The target is the crossover junction endodeoxyribonuclease RusA from Oxalobacter.

Target sequence: MIELTLPYPISANRYWRTYLPRGCAAPVTTVSPEARAYQNRVRRAAREAGVLCPFPGRVAVSYVLYPKRPLDWVRRQRMNPARWDDSVQCMDLDNAQKVLFDAMEGIVYENDNLIRRIEGERAVPDGDARVLVTVEPIEDLVEPVADDSQDVDEASGNLPLDKRFLVNCRVMTPTGRMARVRRYLVGSSKKDHFERLICEYADGKRTNDWVTLQPQFLVKLD

Starting nanobody, numbered sequentially: QVQLVESGGGMVQPGGSLRLSCAASGFTFSIHSMAWVRRAPGKGPEWVSTITMLGRTTYYADSVKGRFTISRDNAKNTLYLQMNSLKPEDTALYYCARYRKVFIPGDLGALDYWGQGTQVTVSS

Computed backbone of the complex, before any changes:
Amino acid sequence: MIELTLPYPISANRYWRTYLPRGCAAPVTTVSPEARAYQNRVRRAAREAGVLCPFPGRVAVSYVLYPKRPLDWVRRQRMNPARWDDSVQCMDLDNAQKVLFDAMEGIVYENDNLIRRIEGERAVPDGDARVLVTVEPIEDLVEPVADDSQDVDEASGNLPLDKRFLVNCRVMTPTGRMARVRRYLVGSSKKDHFERLICEYADGKRTNDWVTLQPQFLVKLD
Amino acid sequence: QVQLVESGGGMVQPGGSLRLSCAASGFTFSIHSMAWVRRAPGKGPEWVSTITMLGRTTYYADSVKGRFTISRDNAKNTLYLQMNSLKPEDTALYYCARYRKVFIPGDLGALDYWGQGTQVTVSS
């Protein structure tokens, strides 16, 4: 579970820029300098909250968008107590969501195509413009038995995984389930240097129930 | 200064109900996930329930699932635990606790502030 207070998103038309590069037949779309600044604010907030690396698995993302409270909010509330906030300027949720999810990719989670559930809400303004975000890990589907299909790579320069986590030691997973460490996997590609633990769930819910996670997403119980 | 103050404990017969409250102050309650934890006499802490900062997701220990309901009112800075069908084994000191920003639901090590607790006693 990752809970963040993030800056109010910039508009989608300020986040992405489309231009025709010299000598190209078709335009390209890139992130703007304003988008990079927003991404850096997101990265700072995630680091301050204790996000060490992007979560690699399936997630649910929930957010609440707070528009800035207008200076005359007391007058507006007095005139229409039930619906005064309908008059407050706010980004459309879909535009805010698109910017927010792109900015969190590679910071909070690895890939936004692993977002399995979304819940968005516009809030009654209470002060400063912001967005509250919850990123919840979701269980993987039942994984096949890993003994025939898994490659094992050596540890890359820290203490070996077998010194940090003993085989058969108990761990708690991000979904709050108990598992046992069964195997080690170390990525060796140019894009994947992450160490992983192959764990079998031990809570008795199913047989052959496996998960593969990076060490920082596990709580060692032994 | 972070303060968590539990209330609503007491003595009740088996099968009875109680509602616990936790008043939060000294921090922005609405941006923190919260937990209930209990400690039975002579035993260590046991996680009971978790609720996310927005109140949209709840988690329960298997021993209380279907009988207990966690809720929160962010406007009142208050956390609740509705306890139904109480059993003698539910007898414990019940604590309100706050999570850090990155946590696993049910991990006691992720709880950075605790209240003093409120006593629940279930006996004939």
């Amino acid at each position: 579970m990752i809970e963040l207070t993030l800056p109010y998103p910039i508009s989608a038309n300020r986040y992405w820029r489309t231009y025709l590069p010299r000598g190209c037949a078709a335009p390209v779309t890139t992130v703007s300098p304003e988008a990079r600044a927003y991404q850096n604010r997101v990265r700072r907030a995630a680091r301050e909250a204790g996000v060490l690396c992007p979560f690699p698995g399936r997630v649910a993302v929930s957010y609440v968008l707070y528009p800035k409270r207008p200076l005359d909010w007391v007058r507006r509330q007095r005139m229409n107590p039930a619906r005064w906030d309908d008059s407050v300027q706010c980004m459309d949720l879909d535009n805010a969501q698109k910017v927010l999810f792109d900015a969190m990719e590679g910071i909070v989670y690895e890939n936004d195509n692993l977002i399995r559930r979304i819940e968005g809400e516009r809030a009654v303004p209470d002060g400063d413009a912001r967005v509250l975000v919850t990123v919840e890990p979701i269980e993987d589907l039942v994984e096949p038995v890993a003994d025939d299909s898994q490659d094992v790579d050596e540890a890359s320069g820290n203490l070996p995984l077998d010194k940090r986590f003993l085989v058969n030691c108990r761990v708690m997973t991000p979904t709050g389930r108990m598992a046992r460490v069964r195997r080690y996997l170390v990525g060796s590609s140019k894009k994947d240097h992450f160490e992983r633990l192959i764990c079998e769930y031990a809570d008795g819910k199913r047989t052959n129930d496996w998960v593969t996670l990076q060490p920082q997403f596990l709580v060692k119980l032994d | 200064q972070v303060q968590l103050v539990e209330s609503g404990g007491g003595m009740v017969q088996p099968g009875g109900s109680l509602r616990l409250s936790c008043a939060a102050s000294g921090f922005t309650f609405s941006i923190h996930s919260m937990a209930w934890v209990r400690r039975a006499p002579g035993k260590g802490p046991e996680w009971v329930s978790t609720i996310t900062m927005l109140g949209r997701t709840t988690y329960y220990a298997d021993s209380v699932k279907g009988r207990f309901t966690i809720s929160r009112d962010n406007a009142k800075n208050t956390l609740y635990l509705q306890m139904n069908s109480l059993k003698p084994e539910d007898t414990a000191l019940y604590y309100c606790a706050r999570y850090r920003k990155v946590f696993i639901p049910g991990d006691l090590g992720a709880l950075d502030y605790w209240g003093q607790g409120t006593q629940v006693t279930v006996s004939s």

Every structure and outcome here is a computed prediction, and none comes from measurement.

Problem: The nanobody receives two edits, L to I at position 54 in CDR2 and I to L at position 104 in CDR3. L54 rests against target V64 and L132, and I104 against target M172, T173, P174 and V219. Does swapping isomers matter?

Solution: The variant is predicted to bind worse, so the starting design remains the incumbent, the best so far. I54 contacts target S62, Y63 and V64 but loses L132, while L104 leaves its patch and only grazes target M1. Side-chain branching probably matters at one or both sites.

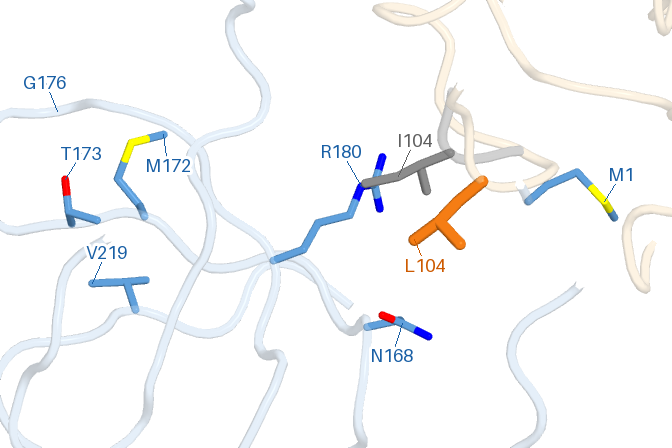
I to L at position 104 near target M172, T173 and V219, with the old side chain gray, the new orange and target residues blue. The close-ups each come from a single predicted structure, whose polar contacts are dashed; the text counts only contacts that most of the models share.

Problem: This trial makes S to G at position 33 in CDR1 and T to R at position 57 in CDR2. S33 hydrogen-bonds to target E3 through backbone and side chain, and T57 hydrogen-bonds to target E136. What follows?

Solution: The pair is predicted to boost binding and enters the incumbent. G33 keeps the backbone bond. R57 forms a salt bridge with target E136, which may outweigh the like charge of nearby target R117, though neither edit is tested alone.

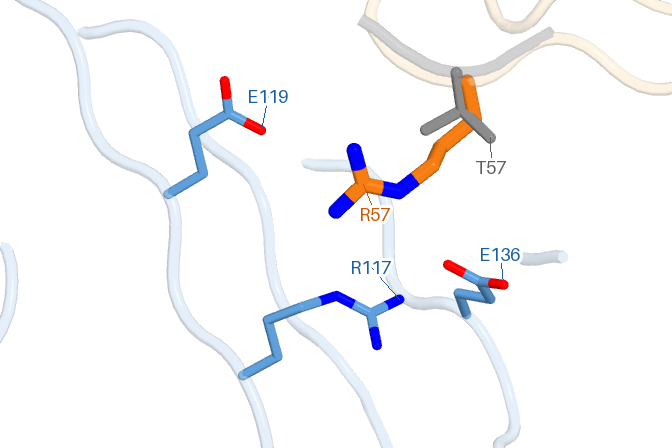
T to R at position 57, with target R117, E119 and E136.

Problem: Binder R57 pairs with target E136, while R100 in CDR3 has no lasting target contact. What do R to D at position 57 and R to H at position 100 do?

Solution: They are predicted to impair binding severely and are dropped. No reliable pose emerges. Repulsion between D57 and target E136 is plausible, but H100 may contribute.

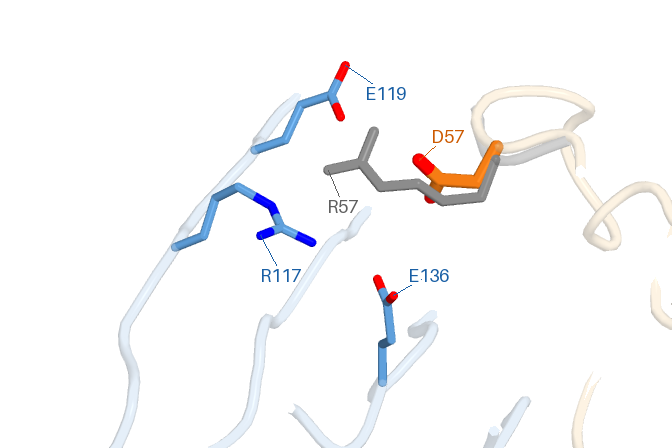
R to D at position 57, overlaid on the earlier pose, with target R117, E119 and E136.

Problem: In CDR2, R56 hydrogen-bonds to target S62 and the backbones of Y63 and E119, and pairs with target E121. Binder Y59 lies against target M1 and hydrogen-bonds to E136. How do R to S at position 56 and Y to I at position 59 fare?

Solution: Predicted binding is about the same, and the incumbent stays. Both new residues merely brush the target. However, binder T52 gains contact with target T134, and binder R57 with target M1, which may compensate.

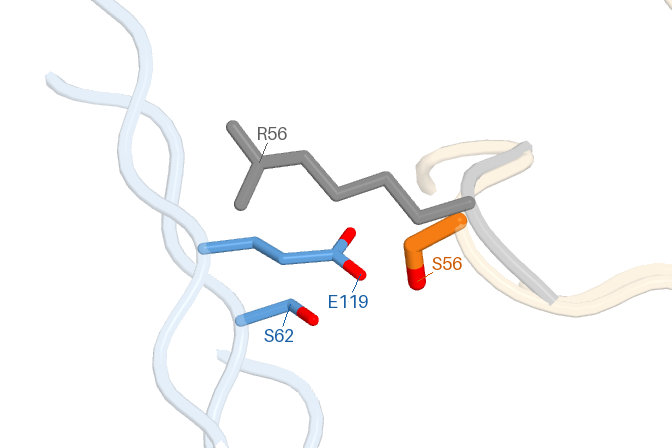
R to S at position 56 near target S62 and E119, with the old binder overlaid on the new pose.

Problem: CDR2 takes T to N at position 52 and M to F at position 53. T52 contacts target M1. M53 lies against target E3, L132 and V133, and its backbone hydrogen-bonds to E3. What is the effect?

Solution: The predicted effect is negative, and neither edit is kept. N52 makes only glancing contacts, and F53 retains target E3 and L132 but loses V133. The pose shifts, separating binder R56 from target E119, perhaps because the larger side chains fit these strands poorly.

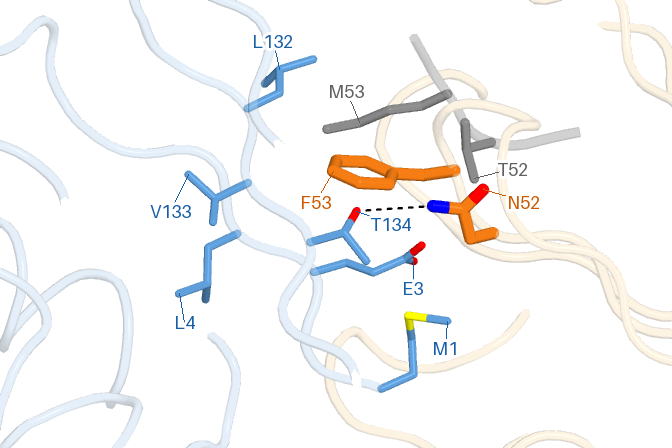
T to N at position 52 and M to F at position 53, with target M1, E3, L132 and V133.

Problem: Binder K101 bonds backbone to backbone with target E3 and touches A49, whereas binder R100 lacks a steady target partner. What comes of R to S at position 100 with K to R at position 101?

Solution: The variant is expected to be a far weaker binder and is set aside. It cannot be placed confidently, so contacts do not reveal the cause.

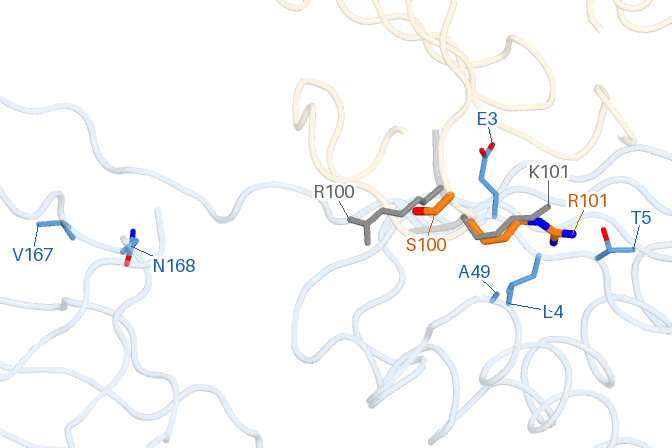
R to S at position 100 and K to R at position 101, near target E3 and A49.

Problem: F103 in CDR3 lies against target M1 and E3, sharing a backbone hydrogen bond with M1. What does F to M at position 103 do?

Solution: This edit alone is predicted to diminish binding sharply, and F103 stays. The new pose is uncertain. A flat, rigid ring may support the start of the target chain in a way flexible methionine cannot.

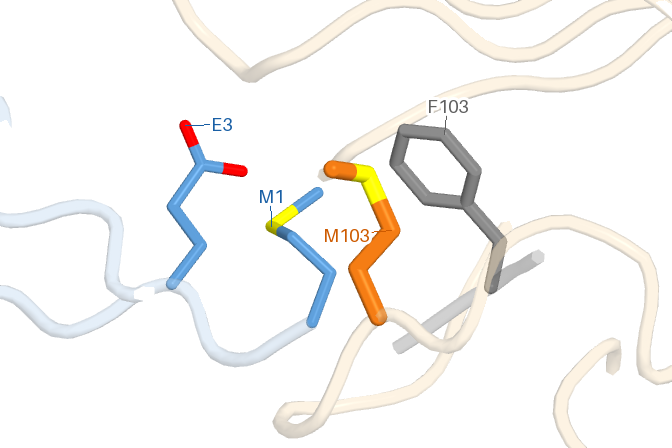
F to M at position 103, with target M1 and E3.

Problem: R to D at position 57 now accompanies P to S at position 105 in CDR3. R57 pairs with target E136, and P105 touches target M1. How does the variant compare?

Solution: It is predicted to bind far worse, leaving the incumbent in place. In a shifted pose, D57 sits near the like-charged target E136, S105 has no stable contact, and binder V102 reaches target N208. Charge repulsion and loss of proline's rigidity could both contribute.

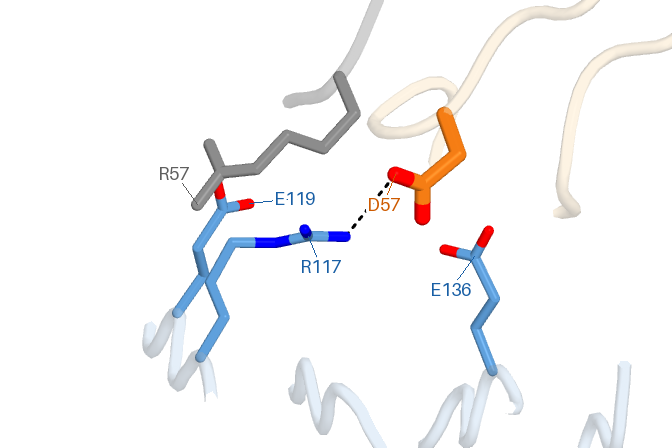
R to D at position 57, with target R117, E119 and E136.

Problem: Binder M53 fits against target E3, L132 and V133. What happens with M to Y at position 53?

Solution: The predicted effect is strongly negative, so M53 is retained. No dependable pose is found, but tyrosine may be too bulky for a space that suits a slender chain.

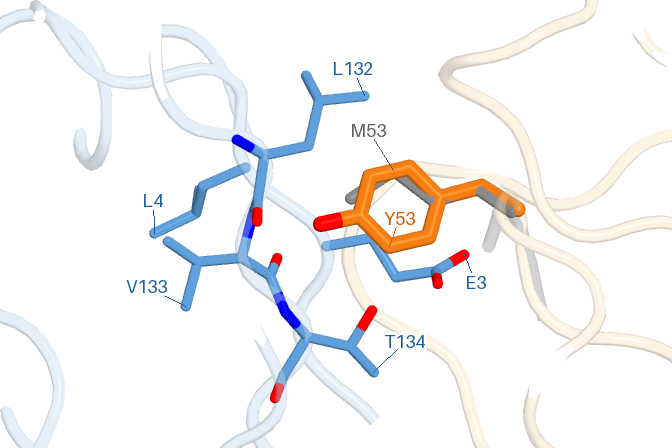
M to Y at position 53, overlaid on the earlier pose, with target E3, L132 and V133.

Problem: H32 in CDR1 only skims target E3. What does H to Y at position 32 bring?

Solution: Predicted binding is essentially unchanged, and the edit is not adopted. Y32 also just skims E3, suggesting that this position contributes little directly.

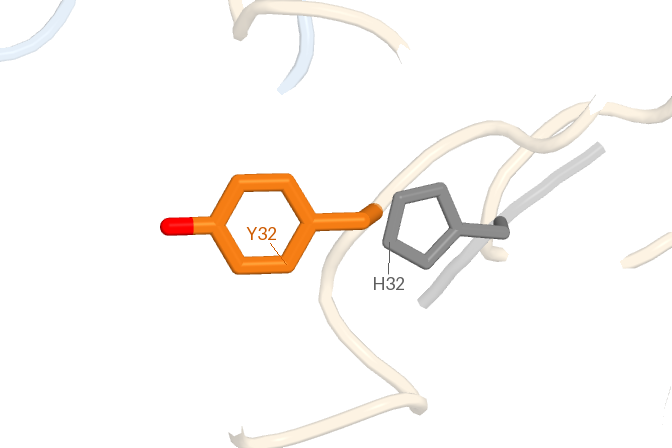
H to Y at position 32, with no target residue close enough to draw.

Problem: Binder T52 rests on target M1, and binder R100 makes no persistent target contact. What follows from T to H at position 52 and R to K at position 100?

Solution: The pair is predicted to impair binding greatly and is discarded. With the pose unresolved, reasons are tentative: histidine may crowd the interface, or R100 may help shape CDR3.

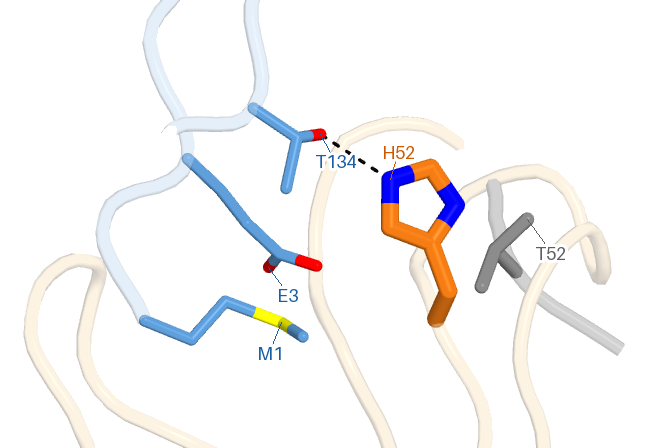
T to H at position 52, with target M1, E3 and T134.

Problem: This trial combines R to N at position 57 with F to D at position 103. R57 bridges to target E136, and F103 covers target M1 and E3. What is expected?

Solution: The variant is expected to be a much weaker binder, and the incumbent stands. Its placement is unreliable. Aspartate in place of the ring plausibly removes packing and repels target E3, though the share due to N57 is unknown.

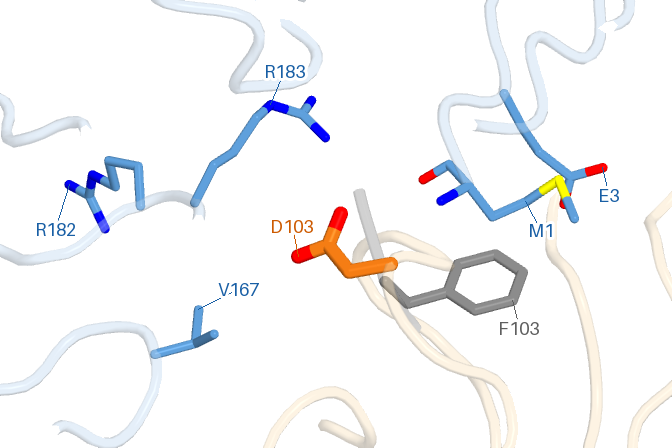
F to D at position 103, overlaid on the earlier pose, near target M1 and E3.

Problem: D107 in the incumbent's CDR3 has no consistent target contact. How does D to L at position 107 fare?

Solution: The predicted effect is roughly neutral, so D107 stays. L107 settles against target V219, but this hydrophobic contact brings no evident gain.

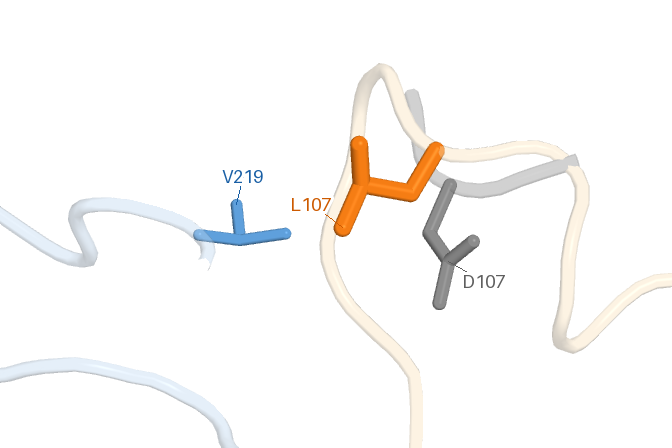
D to L at position 107 beside target V219, with the old binder overlaid on the new pose.

Problem: I31 in CDR1 touches target L132, and binder M53 touches target E3, L132 and V133. What do I to L at position 31 and M to V at position 53 do?

Solution: They are predicted to diminish binding greatly, and neither is kept. There is no trustworthy pose. Short, branched valine may lack methionine's reach, although L31 could also be responsible.

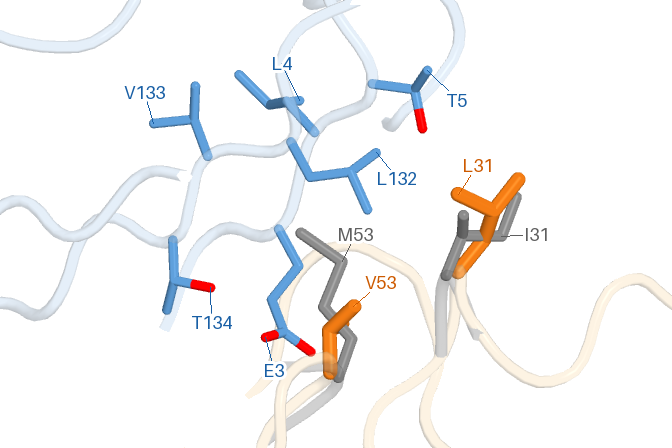
I to L at position 31 and M to V at position 53, overlaid on the earlier pose, with target E3, L132 and V133.

Problem: Binder I31 leans on target L132. What is the effect of I to Y at position 31?

Solution: The edit is predicted to improve binding and joins the incumbent. Y31 keeps target L132, adds packing against T5 and hydrogen-bonds to R130. Its ring probably spans the strands while its hydroxyl reaches a polar partner.

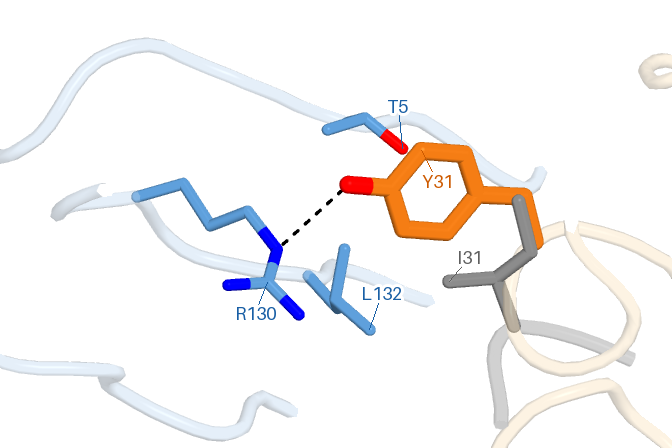
I to Y at position 31, with target T5, R130 and L132.

Problem: S30 in CDR1 grazes target L132, while binder R57 pairs with target E136 close to target R117. What results from S to L at position 30 and R to S at position 57?

Solution: The variant is predicted to bind better and becomes the incumbent. L30 nestles against target L132, and S57 hydrogen-bonds to target E136. Added hydrophobic contact, relief of repulsion from target R117, or both may explain the gain.

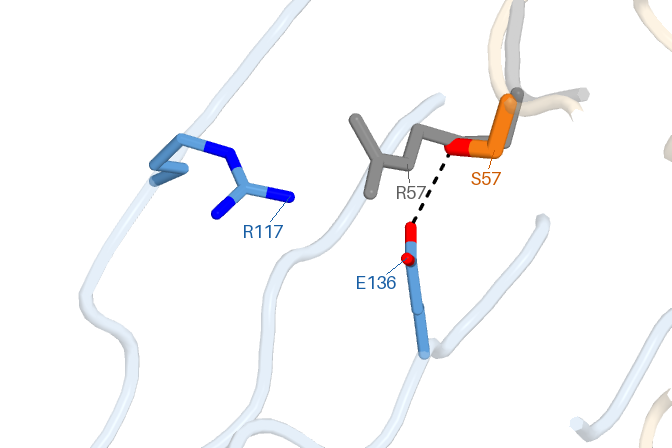
R to S at position 57, with target R117 and E136.

The best design overall carries L30, Y31, G33 and S57. It is predicted to bind far better than the start, with a confidently modelled interface.

Its sequence: QVQLVESGGGMVQPGGSLRLSCAASGFTFLYHGMAWVRRAPGKGPEWVSTITMLGRSTYYADSVKGRFTISRDNAKNTLYLQMNSLKPEDTALYYCARYRKVFIPGDLGALDYWGQGTQVTVSS

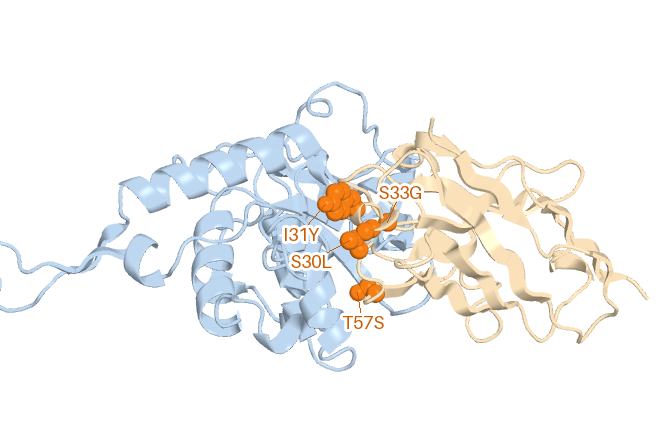
The whole final complex, with the target pale blue, the binder pale orange and side chains that differ from the start as orange spheres.

The predictions favor a binder whose backbone hydrogen-bonds to target M1 and E3 through positions 33, 53, 101 and 103. Single edits give the clearest side-chain preferences: an aromatic ring at 103, slender methionine at 53, and tyrosine at 31 to reach target T5, R130 and L132. Paired edits suggest leucine at 30 and 54 around target L132, isoleucine at 104 against the target's M172 patch, compact threonine at 52, and a small, neutral hydrogen-bonding residue at 57.

Binder positions 32, 56, 59 and 107 tolerate the replacements tried. The predictions disfavor losing F103 or placing a ring at 53 and, with less certain attribution, putting an acid at 57, enlarging T52, or disturbing R100, K101 and P105 in CDR3.